Target, a DUF6325 family protein from Timonella senegalensis (possibly one domain of it): MADFSYGPIDIYVVEFEGAGIAPGVRDALLELSGSGAVRVVDLVVATRDADGNVQVSEARDAGGAGGGEFDELDFNLDVELEIEGLISTADIEEVMADIEPGHGVAIAALEMRWALELSSNLAVAKGVVVRTERISAPDVNALVAQALNADALNADALREGI
Binder, a 78-residue minibinder, as it starts: DPSLYIFVFKFEDEDDMEEGLELAIETIRKYFNTEIKIFEFEDEDENGNEYEVIVVLFEDDLGDEYIIILFYIISSSQ

Co-folded model of the target and the binder:
């Protein structure tokens, strides 16, 4: 019997100048991956050179392994098969549209393994996931109100808590 | 830019929701060293359903923000 429960997956985009992302960001990602809180499903590094050409390197495959910077990451190839195109060429082109020569982006698809454990643990108390959402910060109050059918006073109290 | 993630869990009653809260805090503490903010309130929807709600907020080391909402239905619409 196969166990293919997967945690929520999100795209993380970091712009940088020069050859790579800030060491602090790299170290945080490696620590989160090493602790088991997240799994890096895919990692793409794209740069725009002095001539305006875009160079793309994908860390998880043989053609763009990413070298030593991210060798310690544990990739989940089975997740790739179920979510093909998570970081597409069109996504890369869109992200790179405003990137200056000499700059780049790192685009990471992160599986939130801690959230899978959260769901499993709350199931012990008969908790059932009824909704998951990723939103921009300005929309938090609107989404909470929809999820709970809350009145304006309670929505205001929640907004103040953020 | 930081993202906000929302997870909503429904429980059968108050005792289950309180146990769920303890388990949620334990799970967050296993993976994150961060301040956890907790709010509790009651609410009513347009159909007259009444809910007790707990909201758990925290932030990860990458700067993303998380809301975990736990609730149970106090009374259903007639």
């Amino acid at each position: 019997m196969a166990d293919f429960s997967y945690g929520p997956i999100d795209i993380y985009v970091v712009e940088f100048e020069g050859a790579g992302i800030a060491p602090g960001v790299r170290d945080a990602l490696l620590e989160l991956s090493g602790s088991g809180a997240v799994r890096v499903v895919d990692l793409v590094v794209a740069t725009r050179d002095a001539d305006g050409n875009v160079q793309v390197s994908e860390a998880r495959d043989a053609g763009g392994a990413g070298g030593g910077e991210f060798d310690e990451l544990d990739f989940n190839l089975d997740v790739e098969l179920e979510i093909e195109g998570l970081i597409s060429t069109a996504d890369i082109e869109e992200v790179m549209a405003d990137i200056e020569p000499g700059h780049g982006v790192a685009i990471a698809a992160l599986e939130m393994r801690w959230a899978l454990e959260l769901s499993s643990n709350l199931a012990v108390a008969k908790g059932v996931v009824v909704r998951t959402e990723r939103i921009s910060a300005p929309d938090v109050n609107a989404l909470v109100a929809q999820a709970l059918n809350a009145d304006a006073l309670n929505a205001d109290a929640l907004r103040e808590g953020i | 830019d930081p993202s906000l993630y929302i997870f909503v869990f429904k429980f059968e009653d108050e005792d289950d929701m309180e146990e769920g809260l303890e388990l949620a805090i334990e799970t967050i503490r296993k993976y994150f060293n961060t301040e956890i903010k907790i709010f509790e309130f009651e609410d009513e929807d347009e159909n007259g359903n009444e809910y007790e709600v707990i909201v758990v907020l925290f932030e990860d080391d990458l700067g993303d923000e998380y809301i975990i909402i736990l609730f149970y239905i106090i009374s259903s619409s007639q």

The site on the target combines a strand edge with a largely nonpolar helical surface. The strand, residues 128 to 135, offers its backbone for pairing and ends near the charged Arg134. Beside it, the helix carrying Trp114, Leu118 and Leu122 presents a greasy face, broken by the acidic Glu117 and the polar Asn121. A second helix contributes Ala28, Glu31 and Leu32, and Asp10 and Tyr12 add polar groups nearby. The binder lays its first strand along the target's strand, and its first helix and later strands cover the helical surface. All the structures here, and every verdict on binding, are a computer model's predictions, not laboratory measurements.

## Candidate 1: positions 24 and 42

Two substitutions arrive together: alanine 24 to leucine, on the binder's helix 1, and glutamate 42 to aspartate, on its strand 2. How does the pair fare?

This candidate is predicted to bind more weakly, so the starting design remains the working design. Ala24 makes only marginal contact with the target's Leu118 and Leu122, and Glu42 has no steady partner. With both changes in place, the model no longer settles on a trustworthy placement, so new contacts cannot be read. Leucine's extra bulk may be hard to fit at 24, but the pair leaves the blame unassigned.

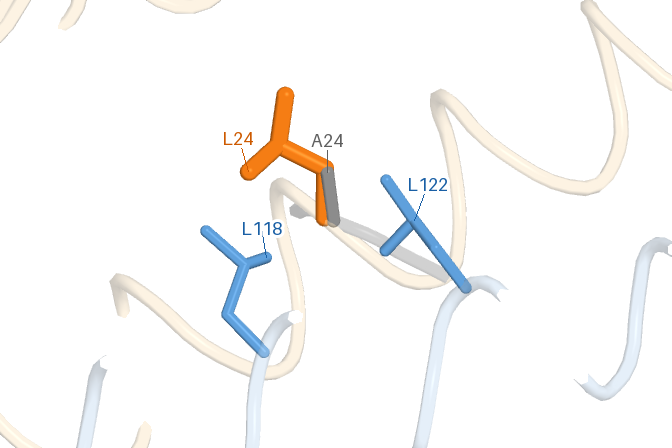
Alanine 24 to leucine, with the old side chain in gray, the new one in orange and the target's Leu118 and Leu122 in blue. Dashes in these pictures mark polar contacts in a single prediction; the text follows the consensus of the predictions, so the two can differ.

## Candidate 2: position 27

Threonine 27 lies on the binder's helix 1. What does threonine 27 to valine, a swap of a polar side chain for a nonpolar one of similar size, do?

Predicted affinity is essentially unchanged, and the substitution is not carried forward. Thr27 rests against the target's Glu117 and Leu118 and hydrogen-bonds to Asn121. Val27 keeps the first two contacts and touches Asn121 without the bond. The added nonpolar contact may roughly repay the lost polar one.

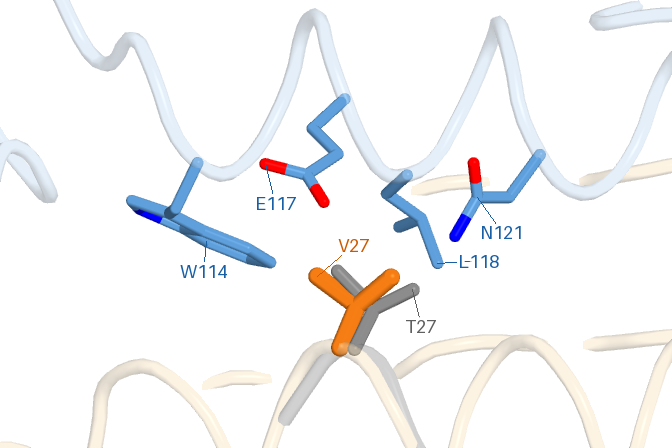
Threonine 27 to valine, shown with the target's Trp114, Glu117, Leu118 and Asn121.

## Candidate 3: position 55

Position 55 is on the binder's strand 3. What follows from valine 55 to aspartate, which puts a charge where a nonpolar side chain was?

This one is predicted to strengthen binding, and it becomes the working design. Val55 has no steady contact with the target, whereas Asp55 hydrogen-bonds to the target's Asn154. A polar partner for a polar residue is a plausible source of the gain. Elsewhere, the binder's Asp61 also comes to rest on the target's Ala28.

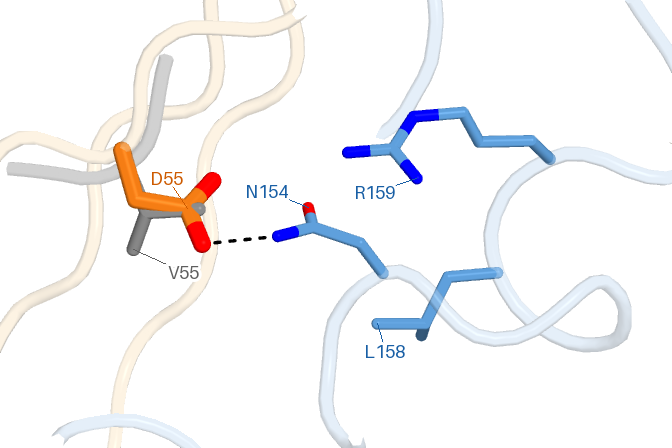
Valine 55 to aspartate, shown with the target's Asn154, Leu158 and Arg159.

## Candidate 4: position 31

Tyrosine 31 sits near the end of the binder's helix 1. Does tyrosine 31 to phenylalanine, which removes only a hydroxyl group, matter?

In the prediction it comes out level with the working design, which stays as it is. Tyr31 lies against the target's Ser35, Gly36, Ala37, Trp114 and Glu117, and hydrogen-bonds to Glu117. Phe31 gives up that bond and the Ser35 contact but holds the other four. The aromatic ring, common to both, probably does most of the work here.

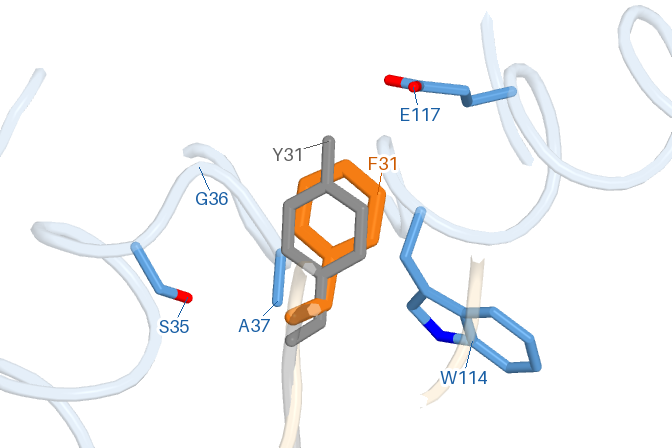
Tyrosine 31 to phenylalanine, shown with the target's Ser35, Gly36, Ala37, Trp114 and Glu117.

## Candidate 5: positions 1 and 5

Here aspartate 1 to serine, in the binder's leading loop, is paired with tyrosine 5 to histidine, on strand 1. Where does that leave the design?

It comes out ahead in the prediction, and both substitutions enter the working design. Yet the contacts grow fewer. Tyr5 hydrogen-bonds to the target's Asp10, Tyr12 and Arg134 and also packs against Met112; His5 keeps the bond to Asp10 and the contact with Arg134. Asp1 leans on Ala137, while Ser1 only grazes Val13, and Asp61 loses its touch on Ala28. Histidine can carry a positive charge, which might suit Asp10, but the contacts do not explain the gain, and nothing separates the two substitutions.

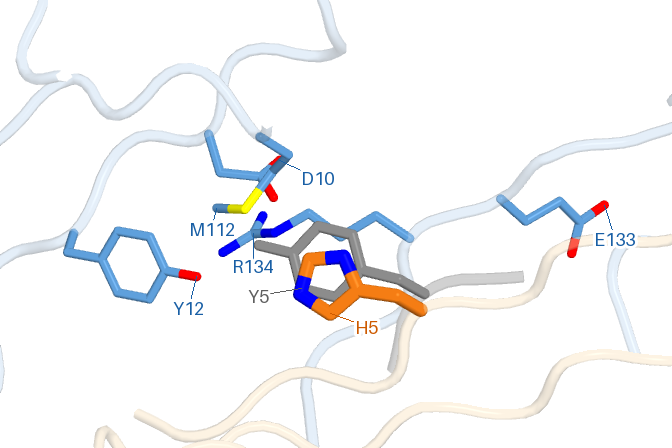
Tyrosine 5 to histidine, shown with the target's Asp10, Tyr12, Met112, Glu133 and Arg134.

## Candidate 6: position 68

Isoleucine 68 is on the binder's strand 4. Can isoleucine 68 to phenylalanine make better use of a greasy surface?

No: predicted affinity is lower, and isoleucine stays. Both side chains touch the target's Trp114 and Leu118, so the larger one wins no new partner. Meanwhile the binder's Phe7 loses its contacts with Trp114 and Ala115, and the binder's Asp64 ends up near the target's Asp10, a pairing of like charges. The bulkier ring may be disturbing its neighbors, although Leu62 does gain contact with Tyr12.

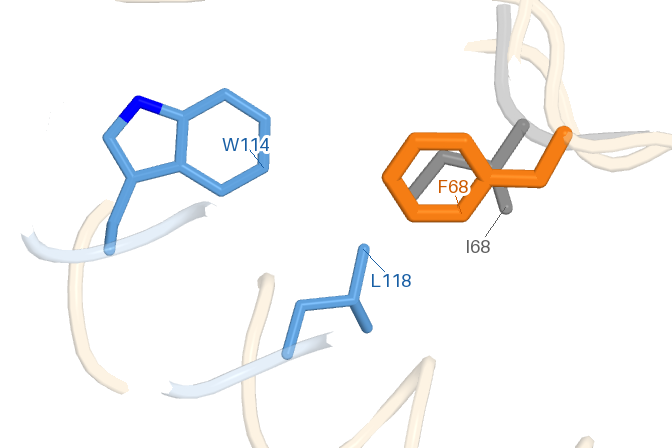
Isoleucine 68 to phenylalanine, shown with the target's Trp114 and Leu118.

## Candidate 7: position 3

Serine 3 opens the binder's strand 1. What is lost with serine 3 to alanine?

Very little, it seems: predicted binding is about the same, and serine is retained. Ser3 hydrogen-bonds to the target's Arg134 and packs on it; Ala3 keeps only the packing. Asp61 regains Ala28 while Asp64 loses Tyr12. That one hydrogen bond may simply contribute little.

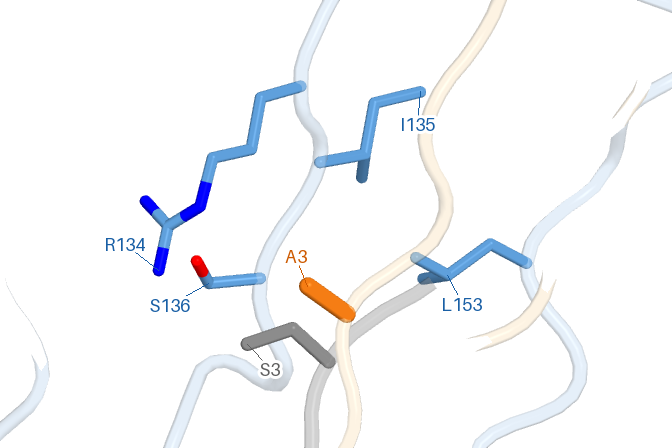
Serine 3 to alanine, shown with the target's Arg134, Ile135, Ser136 and Leu153.

## Candidate 8: position 4

Next along strand 1, leucine 4 to arginine trades a nonpolar side chain for a long, charged one. Does the extra reach pay?

The prediction shows no clear change, so the working design keeps leucine. In both versions the backbone of residue 4 pairs with the backbone of the target's Ile135. Arg4 adds a side-chain hydrogen bond to the backbone of Ile162 and packs against that residue, which the binder's Ile67 also reaches. These are real additions in the model, and the contacts do not show why they bring no benefit.

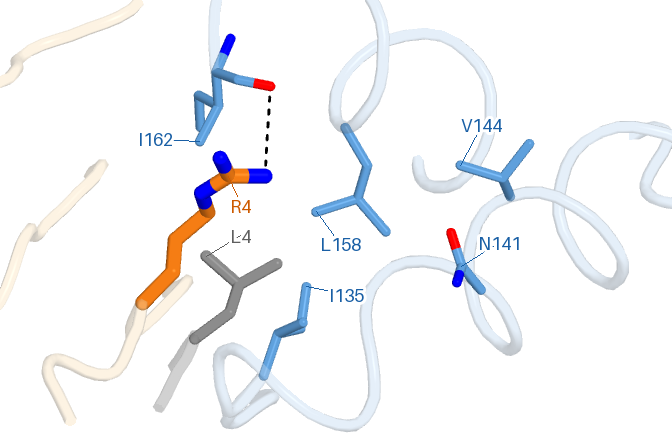
Leucine 4 to arginine, shown with the target's Ile135, Asn141, Val144, Leu158 and Ile162.

## Candidate 9: positions 23 and 32

Two methionines come in together: leucine 23 to methionine, on helix 1, and phenylalanine 32 to methionine, in the loop after it. Do flexible side chains serve as well?

The pair is predicted to weaken binding and is left out. Met23 keeps the target's Asn121 and adds Val124. Met32 keeps Trp114 but loses the target's Leu32, which Phe32 touches. The binder's Asp43 gains a salt bridge with Arg159, and Tyr66 gains Met112, without rescuing the result. Losing an aromatic ring beside Trp114 could be the cost, but the two changes are not tested apart.

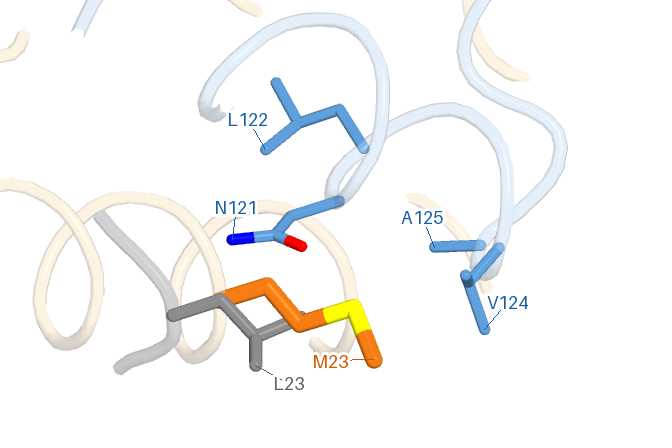
Leucine 23 to methionine, shown with the target's Asn121, Leu122, Val124 and Ala125.

## Candidate 10: position 69

Isoleucine 69 is on strand 4. What does isoleucine 69 to methionine change?

Predicted affinity holds steady, and the working design is untouched. Neither side chain has a steady contact with the target, which fits the flat result.

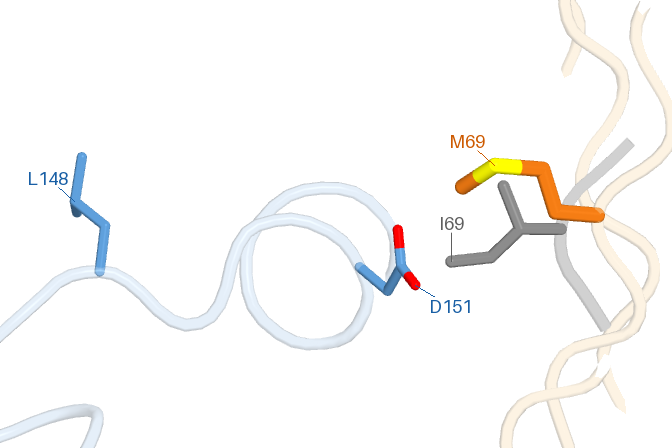
Isoleucine 69 to methionine, shown with the target's Leu148 and Asp151.

## Candidate 11: positions 19 and 65

This time glutamate 19 to arginine, on helix 1, reverses a charge, while glutamate 65 to leucine, on strand 4, removes one. Does the binder notice?

Hardly: the two versions are predicted to bind about equally well, and neither substitution is kept. Residue 19 packs on the target's Ala125 either way, and alanine offers no charge to favor one sign over the other. Glu65 has no steady contact; Leu65 just grazes Val140 and Val144.

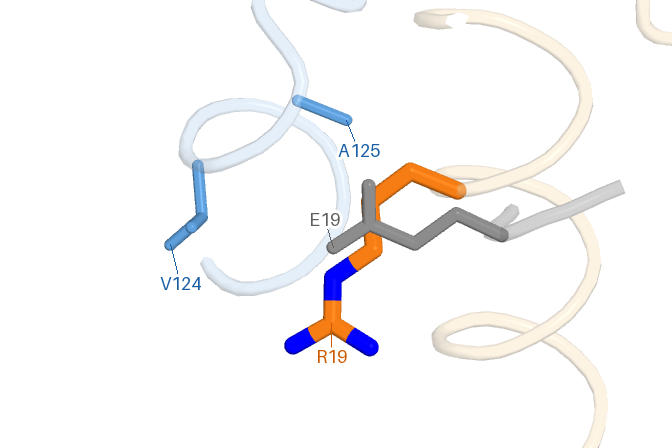
Glutamate 19 to arginine, shown with the target's Val124 and Ala125.

## Candidate 12: position 61

Aspartate 61 sits in a binder loop. What comes of aspartate 61 to proline, which replaces a charge with a compact nonpolar ring?

This candidate is predicted to bind more tightly, and proline joins the working design. In the design it replaces, Asp61 lies close to the target's Glu31, negative beside negative. Pro61 removes that clash of charge and packs on Ala28, Glu31 and Leu32. Both effects plausibly help, and as the only substitution made, it accounts for the gain.

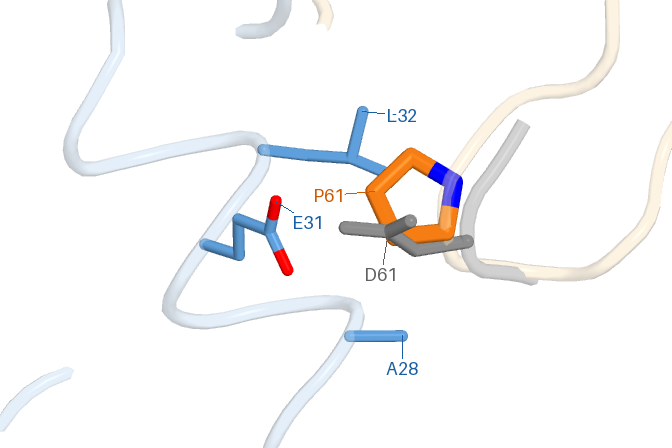
Aspartate 61 to proline, shown with the target's Ala28, Glu31 and Leu32.

## Candidate 13: positions 16 and 69

Aspartate 16 to asparagine, on helix 1, is joined by isoleucine 69 to arginine, on strand 4. Do these new polar groups find work?

They find contacts, but predicted binding is not discernibly different, and the working design stands. Asn16 packs on the target's Ala125 and Lys126, which Asp16 only brushes. Arg69 reaches Leu158, a nonpolar partner that leaves its charge unanswered, and Phe9 gains Val128. New contacts alone evidently need not raise the prediction.

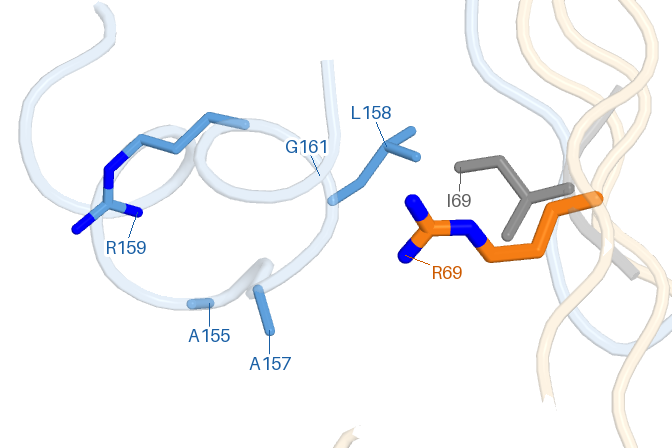
Isoleucine 69 to arginine, shown with the target's Ala155, Ala157, Leu158, Arg159 and Gly161.

## Candidate 14: positions 2 and 8

Proline 2 to glycine, in the leading loop, comes with valine 8 to threonine, in the middle of strand 1. Can the strand tolerate them?

It can, with predicted affinity close to where it was, though neither is adopted. The backbone of residue 8 still pairs with the target's Val130 and Arg131; Thr8 packs on Val130 but no longer on Arg131. Ser3 picks up contacts with Ser136 and Ala137, while His5 loses its bond to Tyr12. The preserved backbone pairing may explain the tolerance.

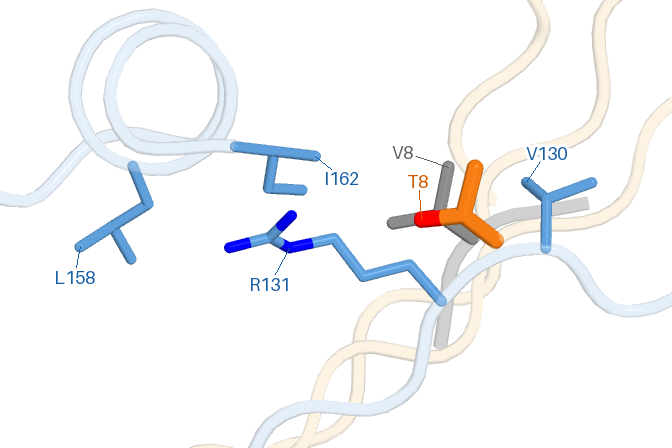
Valine 8 to threonine, shown with the target's Val130, Arg131, Leu158 and Ile162.

## Candidate 15: positions 8 and 58

Now valine 8 to alanine, on strand 1, is combined with phenylalanine 58 to histidine, on strand 3. What does trimming both do?

Binding is predicted to be far weaker, and both are rejected. Ala8 keeps the backbone pairing but loses Val130, and His58 loses the contact that Phe58 makes with the target's Trp114. The whole binder shifts in the model, and Phe9 lets go of Leu118. Less nonpolar contact is a likely factor, but the share owed to each substitution remains unknown.

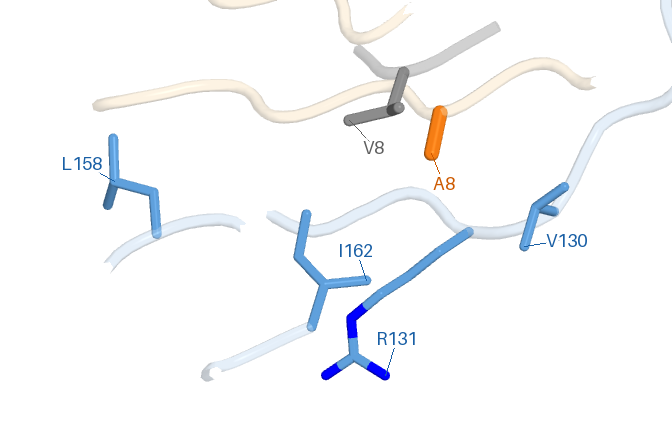
Valine 8 to alanine, shown with the target's Val130, Arg131, Leu158 and Ile162.

## Candidate 16: position 31 again

With proline now at 61, does tyrosine 31 to phenylalanine behave differently?

Once more the prediction is a near tie, and tyrosine stays. The side chain's hydrogen bond to the target's Glu117 disappears, while packing on Gly36, Ala37, Trp114 and Glu117 persists, as does a bond from residue 31's backbone to Ser35. The ring again appears to be enough.

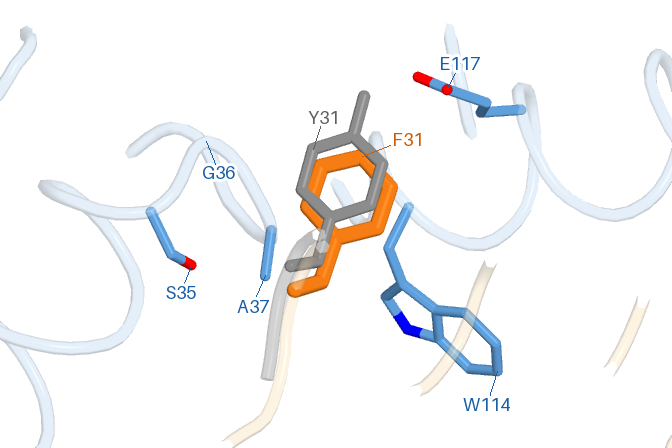
Tyrosine 31 to phenylalanine in the later working design, shown with the target's Ser35, Gly36, Ala37, Trp114 and Glu117.

## Candidate 17: position 41

Phenylalanine 41 is on strand 2. Does phenylalanine 41 to tyrosine, which adds a hydroxyl group, help?

Predicted affinity barely moves, and phenylalanine remains. Phe41 has no steady contact; Tyr41 packs on the target's Asn154 and hydrogen-bonds to it. Why this brings no gain is not evident from the contacts.

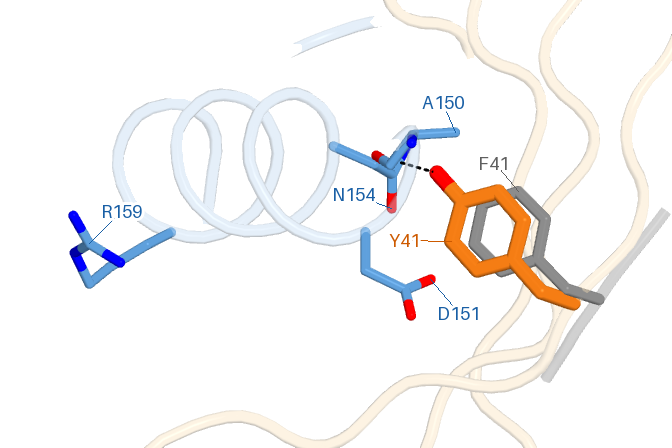
Phenylalanine 41 to tyrosine, shown with the target's Ala150, Asp151, Asn154 and Arg159.

## The final design and its lessons

The last working design is the best overall, and is predicted to bind far more tightly than the start. It carries serine 1, histidine 5, aspartate 55 and proline 61: SPSLHIFVFKFEDEDDMEEGLELAIETIRKYFNTEIKIFEFEDEDENGNEYEVIDVLFEDPLGDEYIIILFYIISSSQ

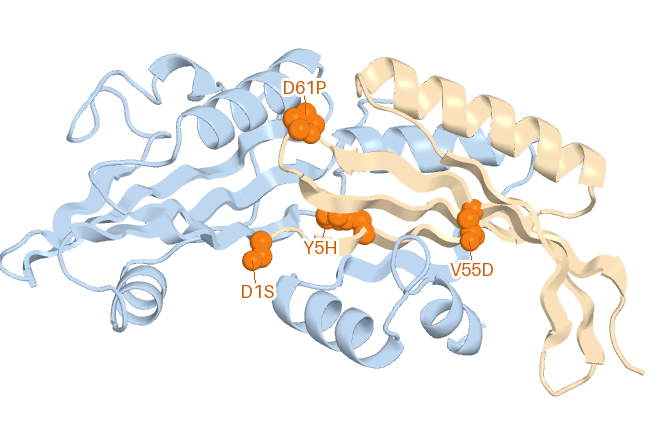
The whole final complex, with the target in pale blue, the binder in pale orange and the side chains that differ from the start as orange spheres.

What does this target want from a binder? The predictions favor a first strand whose backbone pairs with target residues 128 to 135, with nonpolar side chains such as Phe7, Phe9 and Phe11 facing the helical surface. Around Trp114 they favor a snug nonpolar fit: an aromatic ring at 31, with or without its hydroxyl, and isoleucine rather than phenylalanine at 68. Phe32 and Phe58 also touch Trp114, and replacing either coincided with a loss, but always alongside another change.

Near the target's Glu31, the clearest lesson is to avoid a negative charge and use a compact nonpolar residue, as proline 61 does. Aspartate at 55 is favored too, although its bond to Asn154 is not among the final model's main contacts. Histidine 5 is promising near Asp10 and Tyr12, but its benefit is not separated from that of serine 1. Finally, extra contacts at the rim, as at 4, 41 and 69, are not predicted to help by themselves.